Side-chain changes in a nanobody designed against a SnoaL-like protein

The target was a SnoaL-like domain-containing protein from Gammaproteobacteria.

Target sequence: MTTSETTIRAYIDAYNAFDIGKMCSLMHDDILFENITGEAVNLRTSGLDEFRQTAEQGKVWFSERLQTIKRIEDAGSHNVVEISYTAIVAVDLPNGLKKGDDLSLEGVSHFYITDGKISILRDFS

Starting nanobody (the binder), numbered sequentially: QVQLVESGGGLVQAGGSLRLSCAASGSDSSLYAYGWYRQAPGKQRELVAAIIGVKFILYADSVKGRFTLSRDNAKNTVYLQMNSLKPEDTAVYYCNVLDDEEYWGQGTQVTVSS

Structure prediction before any mutation:
Amino acid sequence: MTTSETTIRAYIDAYNAFDIGKMCSLMHDDILFENITGEAVNLRTSGLDEFRQTAEQGKVWFSERLQTIKRIEDAGSHNVVEISYTAIVAVDLPNGLKKGDDLSLEGVSHFYITDGKISILRDFS
Amino acid sequence: QVQLVESGGGLVQAGGSLRLSCAASGSDSSLYAYGWYRQAPGKQRELVAAIIGVKFILYADSVKGRFTLSRDNAKNTVYLQMNSLKPEDTAVYYCNVLDDEEYWGQGTQVTVSS
Repeated sequence: MTTSETTIRAYIDAYNAFDIGKMCSLMHDDILFENITGEAVNLRTSGLDEFRQTAEQGKVWFSERLQTIKRIEDAGSHNVVEISYTAIVAVDLPNGLKKGDDLSLEGVSHFYITDGKISILRDFS
Repeated sequence: QVQLVESGGGLVQAGGSLRLSCAASGSDSSLYAYGWYRQAPGKQRELVAAIIGVKFILYADSVKGRFTLSRDNAKNTVYLQMNSLKPEDTAVYYCNVLDDEEYWGQGTQVTVSS
């Protein structure tokens, strides 16, 4: 198991555990995070403070969440990780979703790892 | 406690683009349950696009591929990029945010001429 793969799996485990502190500990202080839907960046954070603030909000909207790694590919400059996402909604939402509803999507994450820590994370769906 | 100010509406020819903005103030900048709705004269308000947290984005079928929801946490602002506009997109567009209560903006008019 490569050092990069170990870091990726540790990050996903922390995400699944809602362990924001552990997620941040695996990242550089200058972390760039982007969430991309189709071709549009719908959220970007720069640095750990912005990332932590965003990550803490996930605890509000979901009672359960799970990223399942389907495949890890070493693309040289980064790792390409195919992921299945599931979550359970924690509150009623104005868009018609109700507490207890299941959400799922398929996506790909690009992990750029420098000196054993994540420097760029891009989530595609 | 949350105040929403929409902007970016206007008159545009069919095929054109507009970008709507919704600036949120008076609360935590990390609001994750928000969206855009629209209401044409004589019709019921309908969902256009909504986001839950970071990853789960819902679009009305009529706007998929043409409209993109995004946000800028540093500015407490959410955006709706509207491309390939059609006369059928003519409506008042409202942003909505859920905190402890639902909050709505006052709306911004989008008019698409043929």

All structures and binding changes described here were predicted by computation, and none was observed experimentally.

1. Together, A33V, L98F and E101D raised computed binding greatly. In the binder's CDR1, Val33 kept alanine's contact with target Trp61. In CDR3, Phe98 retained leucine's contacts with target Leu93 and Pro94 and also reached Trp61, while position 101 made no lasting contact before or after. Fuller coverage of this hydrophobic patch probably helped, although no change was tested alone. This design became the parent sequence.

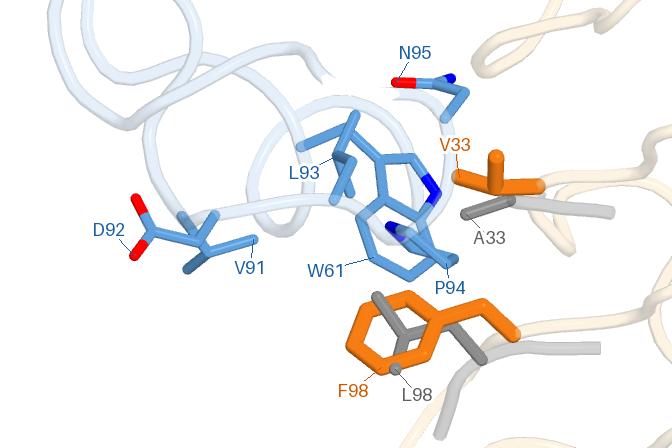
L98F and A33V near target Trp61, Leu93 and Pro94, with old side chains gray, new ones orange and target residues blue. The close-ups each come from a single predicted structure, whose polar contacts are dashed; the text counts only contacts that most of the models share.

2. V33E, G53R and L58E were predicted to destabilize the complex severely. No reliable binding arrangement emerged, so new contacts could not be assigned. In the parent sequence, Val33 and Gly53 had lain by target Trp61, and Leu58 against target Leu97. Charged side chains were probably ill suited to these nonpolar surroundings.

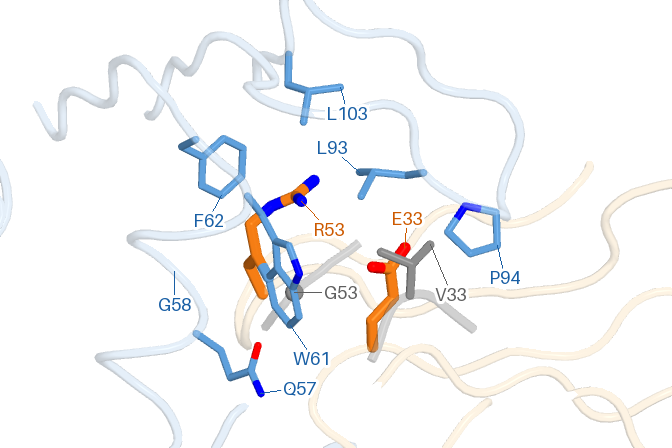
G53R and V33E with target Gly58, Trp61, Phe62 and Leu93.

3. With Y32G in CDR1, computed binding went up. Tyrosine and glycine alike only grazed target Trp61, but binder Val33 gained a contact with target Leu93. Binder Arg71 added a hydrogen bond to target Asn42, while binder Val54 lost its backbone bond to target Asn35. Removing the ring may have let the loop settle more favorably. The change entered the parent sequence.

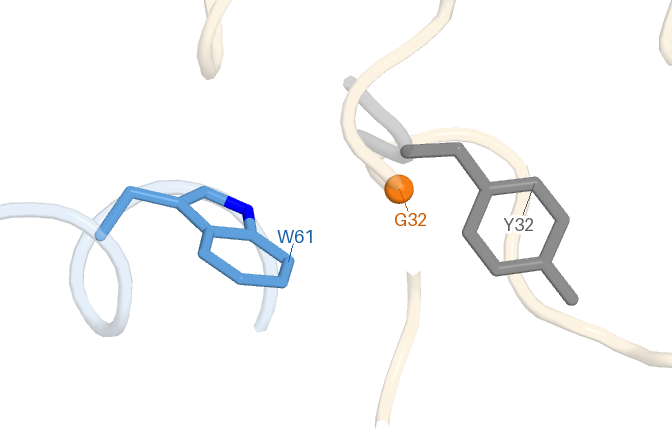
Y32G beside target Trp61.

4. Computed binding fell sharply with D28I, L31F and K55A. Binder Leu31 had rested against target Leu43, Thr54, Gln57 and Gly58, with a backbone hydrogen bond to Trp61; phenylalanine merely brushed Gln57. In CDR2, Ala55 still touched target Tyr85 but lost lysine's contact with Leu105 and salt bridge to Asp123. Binder position 28 stayed out of steady contact. The losses at either 31 or 55 could have contributed.

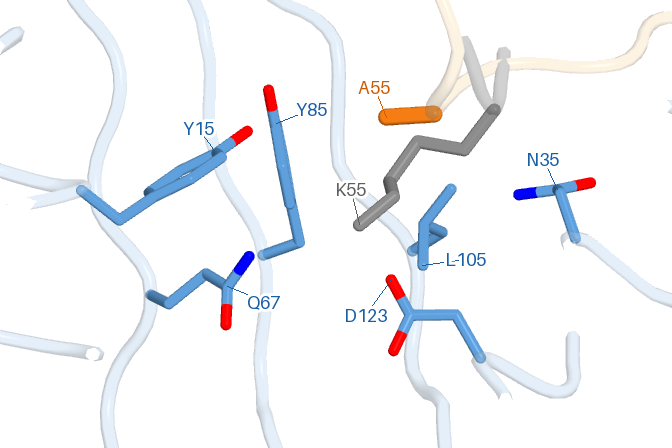
K55A with target Tyr85, Leu105 and Asp123.

5. L31F alone was predicted to destabilize the complex. Again, only a glancing contact with target Gln57 remained, suggesting that the rigid ring did not fit where leucine had nestled against the target's helix. The penalty was smaller than in trial 4, so K55A or D28I had probably added to it there, with the lost salt bridge the likelier cause.

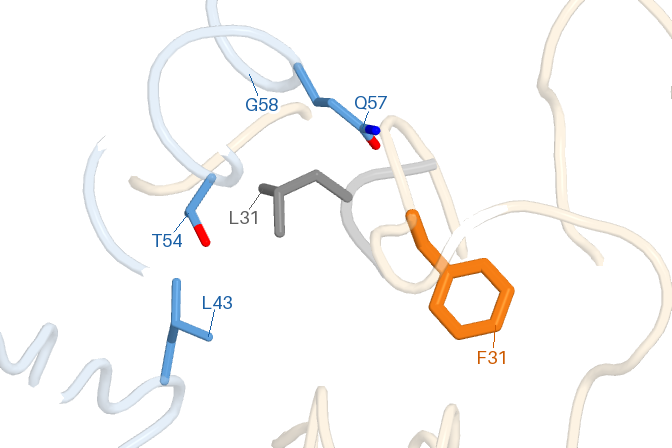
L31F with target Leu43, Thr54, Gln57 and Gly58.

6. The pair I51Q and D99V lowered computed binding. Before and after, binder position 51 only skimmed target Asn42, and position 99 only skimmed target Trp61. Binder Leu31, however, lost its contacts with target Thr54, Gln57 and Gly58. The effect may have been indirect, since the changed residues' own contacts did not explain it.

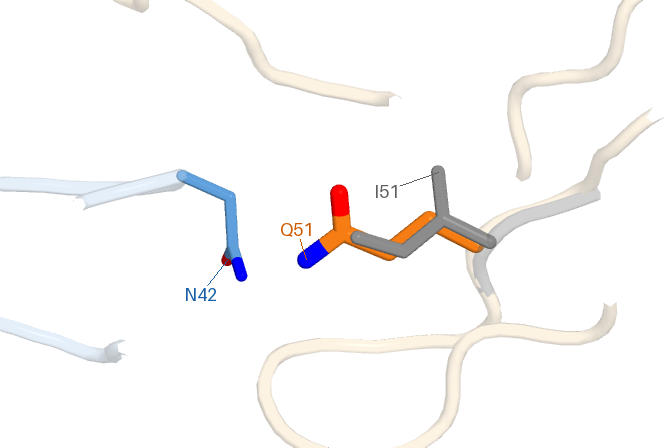
I51Q beside target Asn42.

7. Computed binding went down with I57L in CDR2. Isoleucine had leaned on target Thr37, whereas leucine met target Asn42, and binder Arg71 lost a hydrogen bond to that asparagine. Because the two side chains are isomers, shape seemed to matter here: branching close to the backbone may suit this spot on the target's strands.

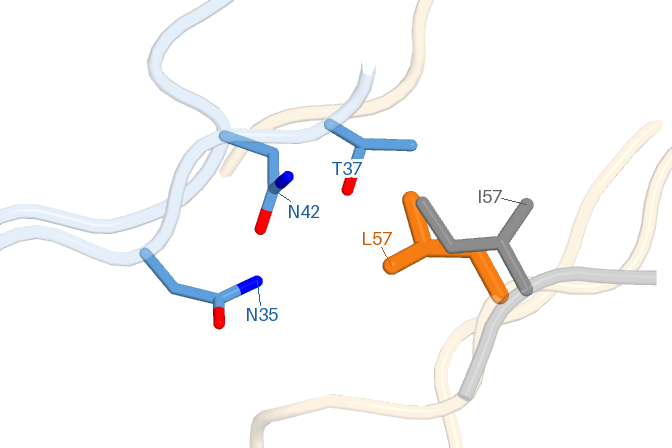
I57L with target Asn35, Thr37 and Asn42.

8. G53I with V54T was predicted to be strongly destabilizing, and the binder could not be placed reliably. Binder Gly53 had sat close to target Gly58 and Trp61, and binder Val54 against target Phe33 and Asn35. Isoleucine may have crowded the helix, or threonine's hydroxyl may have been unfavorable beside the aromatic ring.

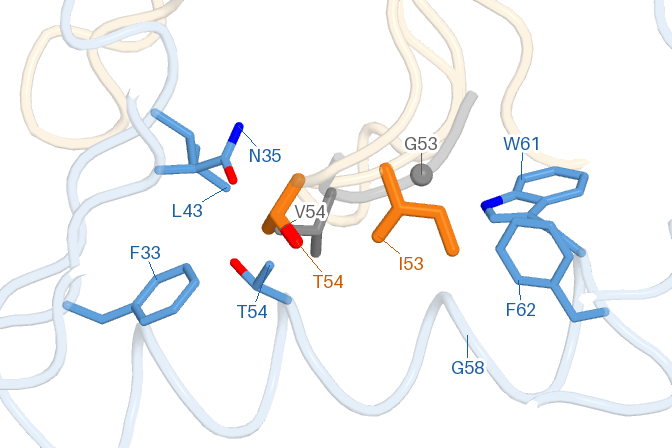
V54T and G53I with target Phe33, Asn35, Gly58 and Trp61.

9. A large drop in computed binding followed D28T, V33F and G53S. Where binder Val33 had engaged target Trp61 and Leu93, phenylalanine hardly reached Trp61. Binder Ser53 gained a contact with target Phe62, and position 28 still had no steady partner. Binder Leu31 lost target Thr54, Gly58 and its hydrogen bond to Trp61, suggesting that added bulk at 33 or 53 displaced CDR1.

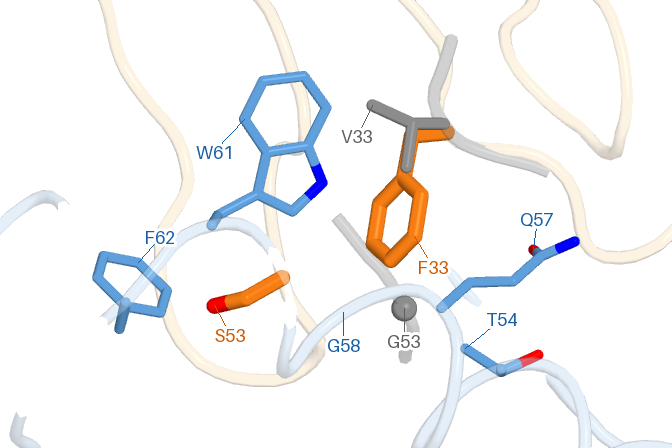
V33F and G53S near target Gly58, Trp61 and Phe62, with the old binder overlaid on the new pose.

10. D28N and E102F reduced computed binding substantially. In CDR3, Phe102 kept glutamate's contact with target Pro94 and added Leu93, while Asn28, like aspartate, had no lasting contact. Meanwhile, binder Leu31 came away from target Thr54, Gln57 and Gly58. The ring may have gained contact at CDR1's expense, although an indirect effect of D28N could not be excluded.

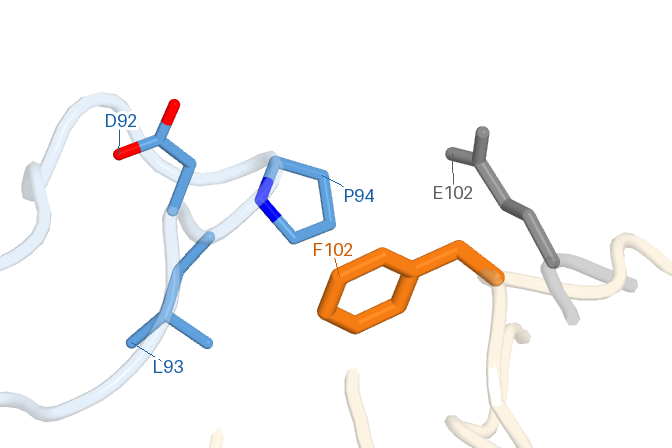
E102F with target Asp92, Leu93 and Pro94.

11. L58I and E102L were predicted to stabilize the complex. In CDR2, Ile58 kept leucine's contact with target Leu97 and added Asn95. Binder Leu102 lay against target Pro94, as glutamate had, but offered the proline ring an uncharged, nonpolar partner. Either change could have improved the fit to this target loop, and both joined the parent sequence.

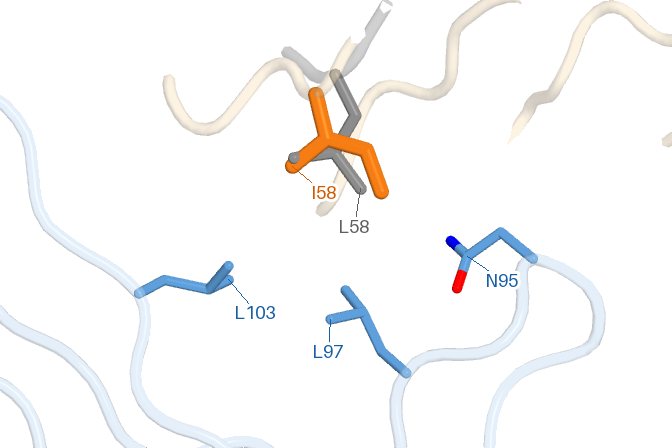
L58I with target Asn95, Leu97 and Leu103.

12. With I52L and F98L, computed binding dropped steeply and the binder shifted on the target. In CDR2, Leu52 retained isoleucine's contacts with target Trp61 and Phe62 but lost Leu93 and Leu97. Binder Leu98 touched target Val91 in place of Trp61, Leu93 and Pro94, and binder Leu31 lost several contacts. The hydrophobic patch appeared to need particular side-chain shapes.

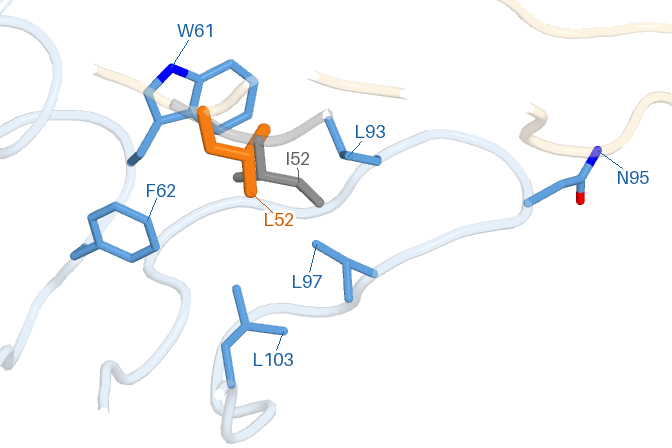
I52L with target Trp61, Phe62, Leu93 and Leu97.

13. I57S alone was predicted to destabilize the complex markedly. Serine kept only a marginal contact with target Thr37, which isoleucine had covered. The penalty exceeded that of leucine in trial 7, suggesting that this binder position needed nonpolar bulk as well as a suitable shape.

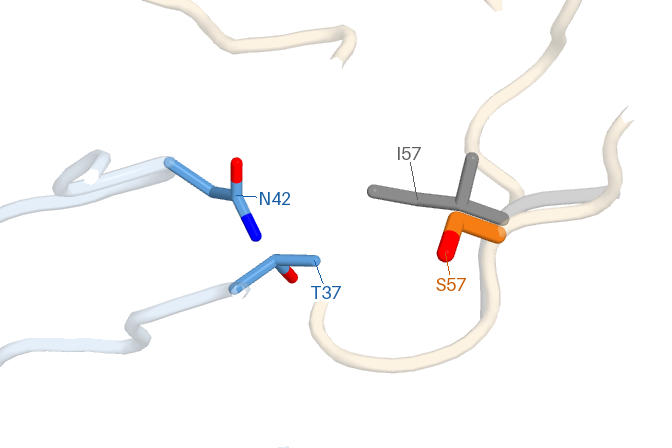
I57S with target Thr37 and Asn42.

14. Computed binding declined with S29T, F98M and D99T. Binder Met98 reached the same target residues as phenylalanine: Trp61, Leu93 and Pro94. Binder Thr29 lost serine's faint contact with target Gln57, and position 99 still only grazed target Trp61. Elsewhere, binder Ile52 lost target Trp61, and binder Phe56 lost target Tyr85. Flexible methionine may have supported the patch less well than a ring, though its effect was not isolated.

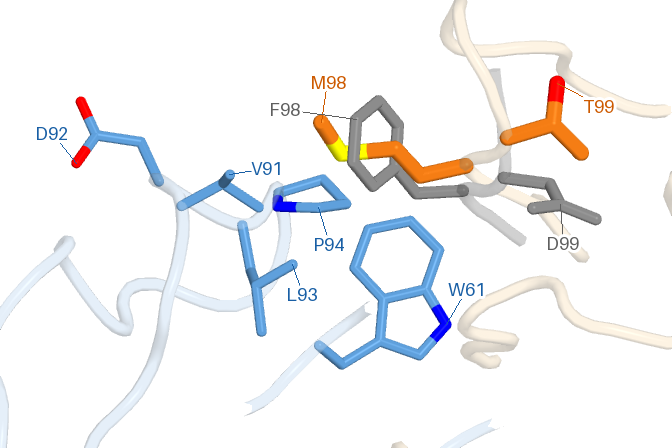
F98M and D99T with target Trp61, Leu93 and Pro94.

15. S29Q, I58Q and F98M sent computed binding far down. This time binder Met98 missed target Leu93. Binder Gln58 formed a hydrogen bond with target Asn95 but gave up isoleucine's contact with Leu97. Binder position 29 traded a faint contact with target Gln57 for one with Gln53, and binder Leu31 lost much of its hold. The new hydrogen bond apparently could not offset these losses.

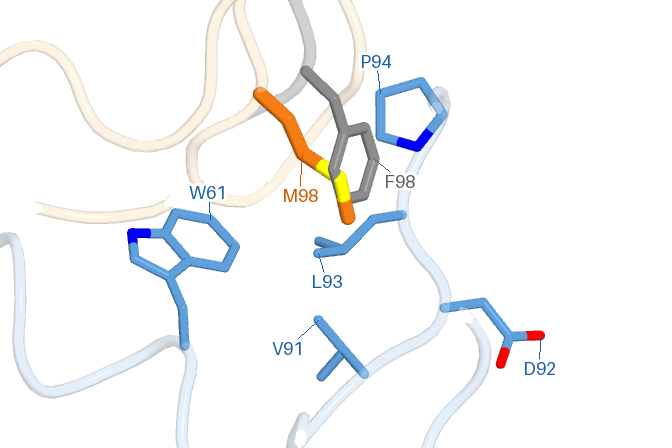
F98M with target Trp61, Leu93 and Pro94.

16. S30R in CDR1 left computed binding essentially unchanged. Arginine, like serine, only brushed target Gln57. Binder Ser29 and Leu31 gained backbone hydrogen bonds to that glutamine, while Leu31 lost target Thr54. The position probably lay at the rim, where a long charged side chain could face solvent. The parent sequence kept serine.

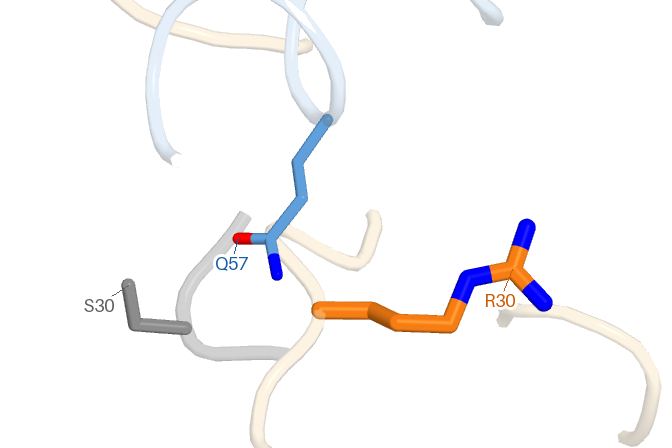
S30R beside target Gln57, with the old binder overlaid on the new pose.

The best design was that of trial 11, carrying Y32G, A33V, L58I, L98F, E101D and E102L. Its computed binding was far above that of the starting nanobody, and its interface was predicted with confidence.

Final sequence: QVQLVESGGGLVQAGGSLRLSCAASGSDSSLGVYGWYRQAPGKQRELVAAIIGVKFIIYADSVKGRFTLSRDNAKNTVYLQMNSLKPEDTAVYYCNVFDDDLYWGQGTQVTVSS

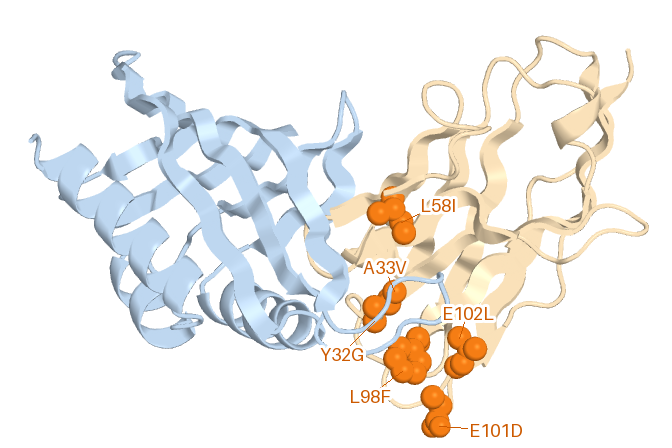
The final complex, with the target pale blue, the binder pale orange and side chains differing from the start as orange spheres.

Overall, the predictions favored closely fitted nonpolar side chains around target Trp61, Phe62 and the loop from Leu93 to Leu97. The binder supplied these through Val33, Ile52, Ile58, Phe98 and Leu102, although those residues were only varied in combination. Single changes gave firmer support for Leu31 against the target's helix, Ile57 against target Thr37, and glycine over tyrosine at binder position 32. On the target's strands, binder Val54 covered Phe33 and Asn35, and binder Lys55 paired with Asp123. Binder Phe56, which was never varied, spanned target Phe62, Tyr85, Ala87 and Leu103 to Leu105.

The predictions disfavored phenylalanine at binder position 31 and leucine or serine at 57. Less directly, they argued against enlarging Gly53, removing Lys55's charge, replacing Phe98, adding rings at 33 or 102, and placing charged or polar side chains at 33, 54 or 58. Binder position 30 tolerated arginine, but new contacts elsewhere repeatedly failed to compensate when Leu31 was drawn away from the helix.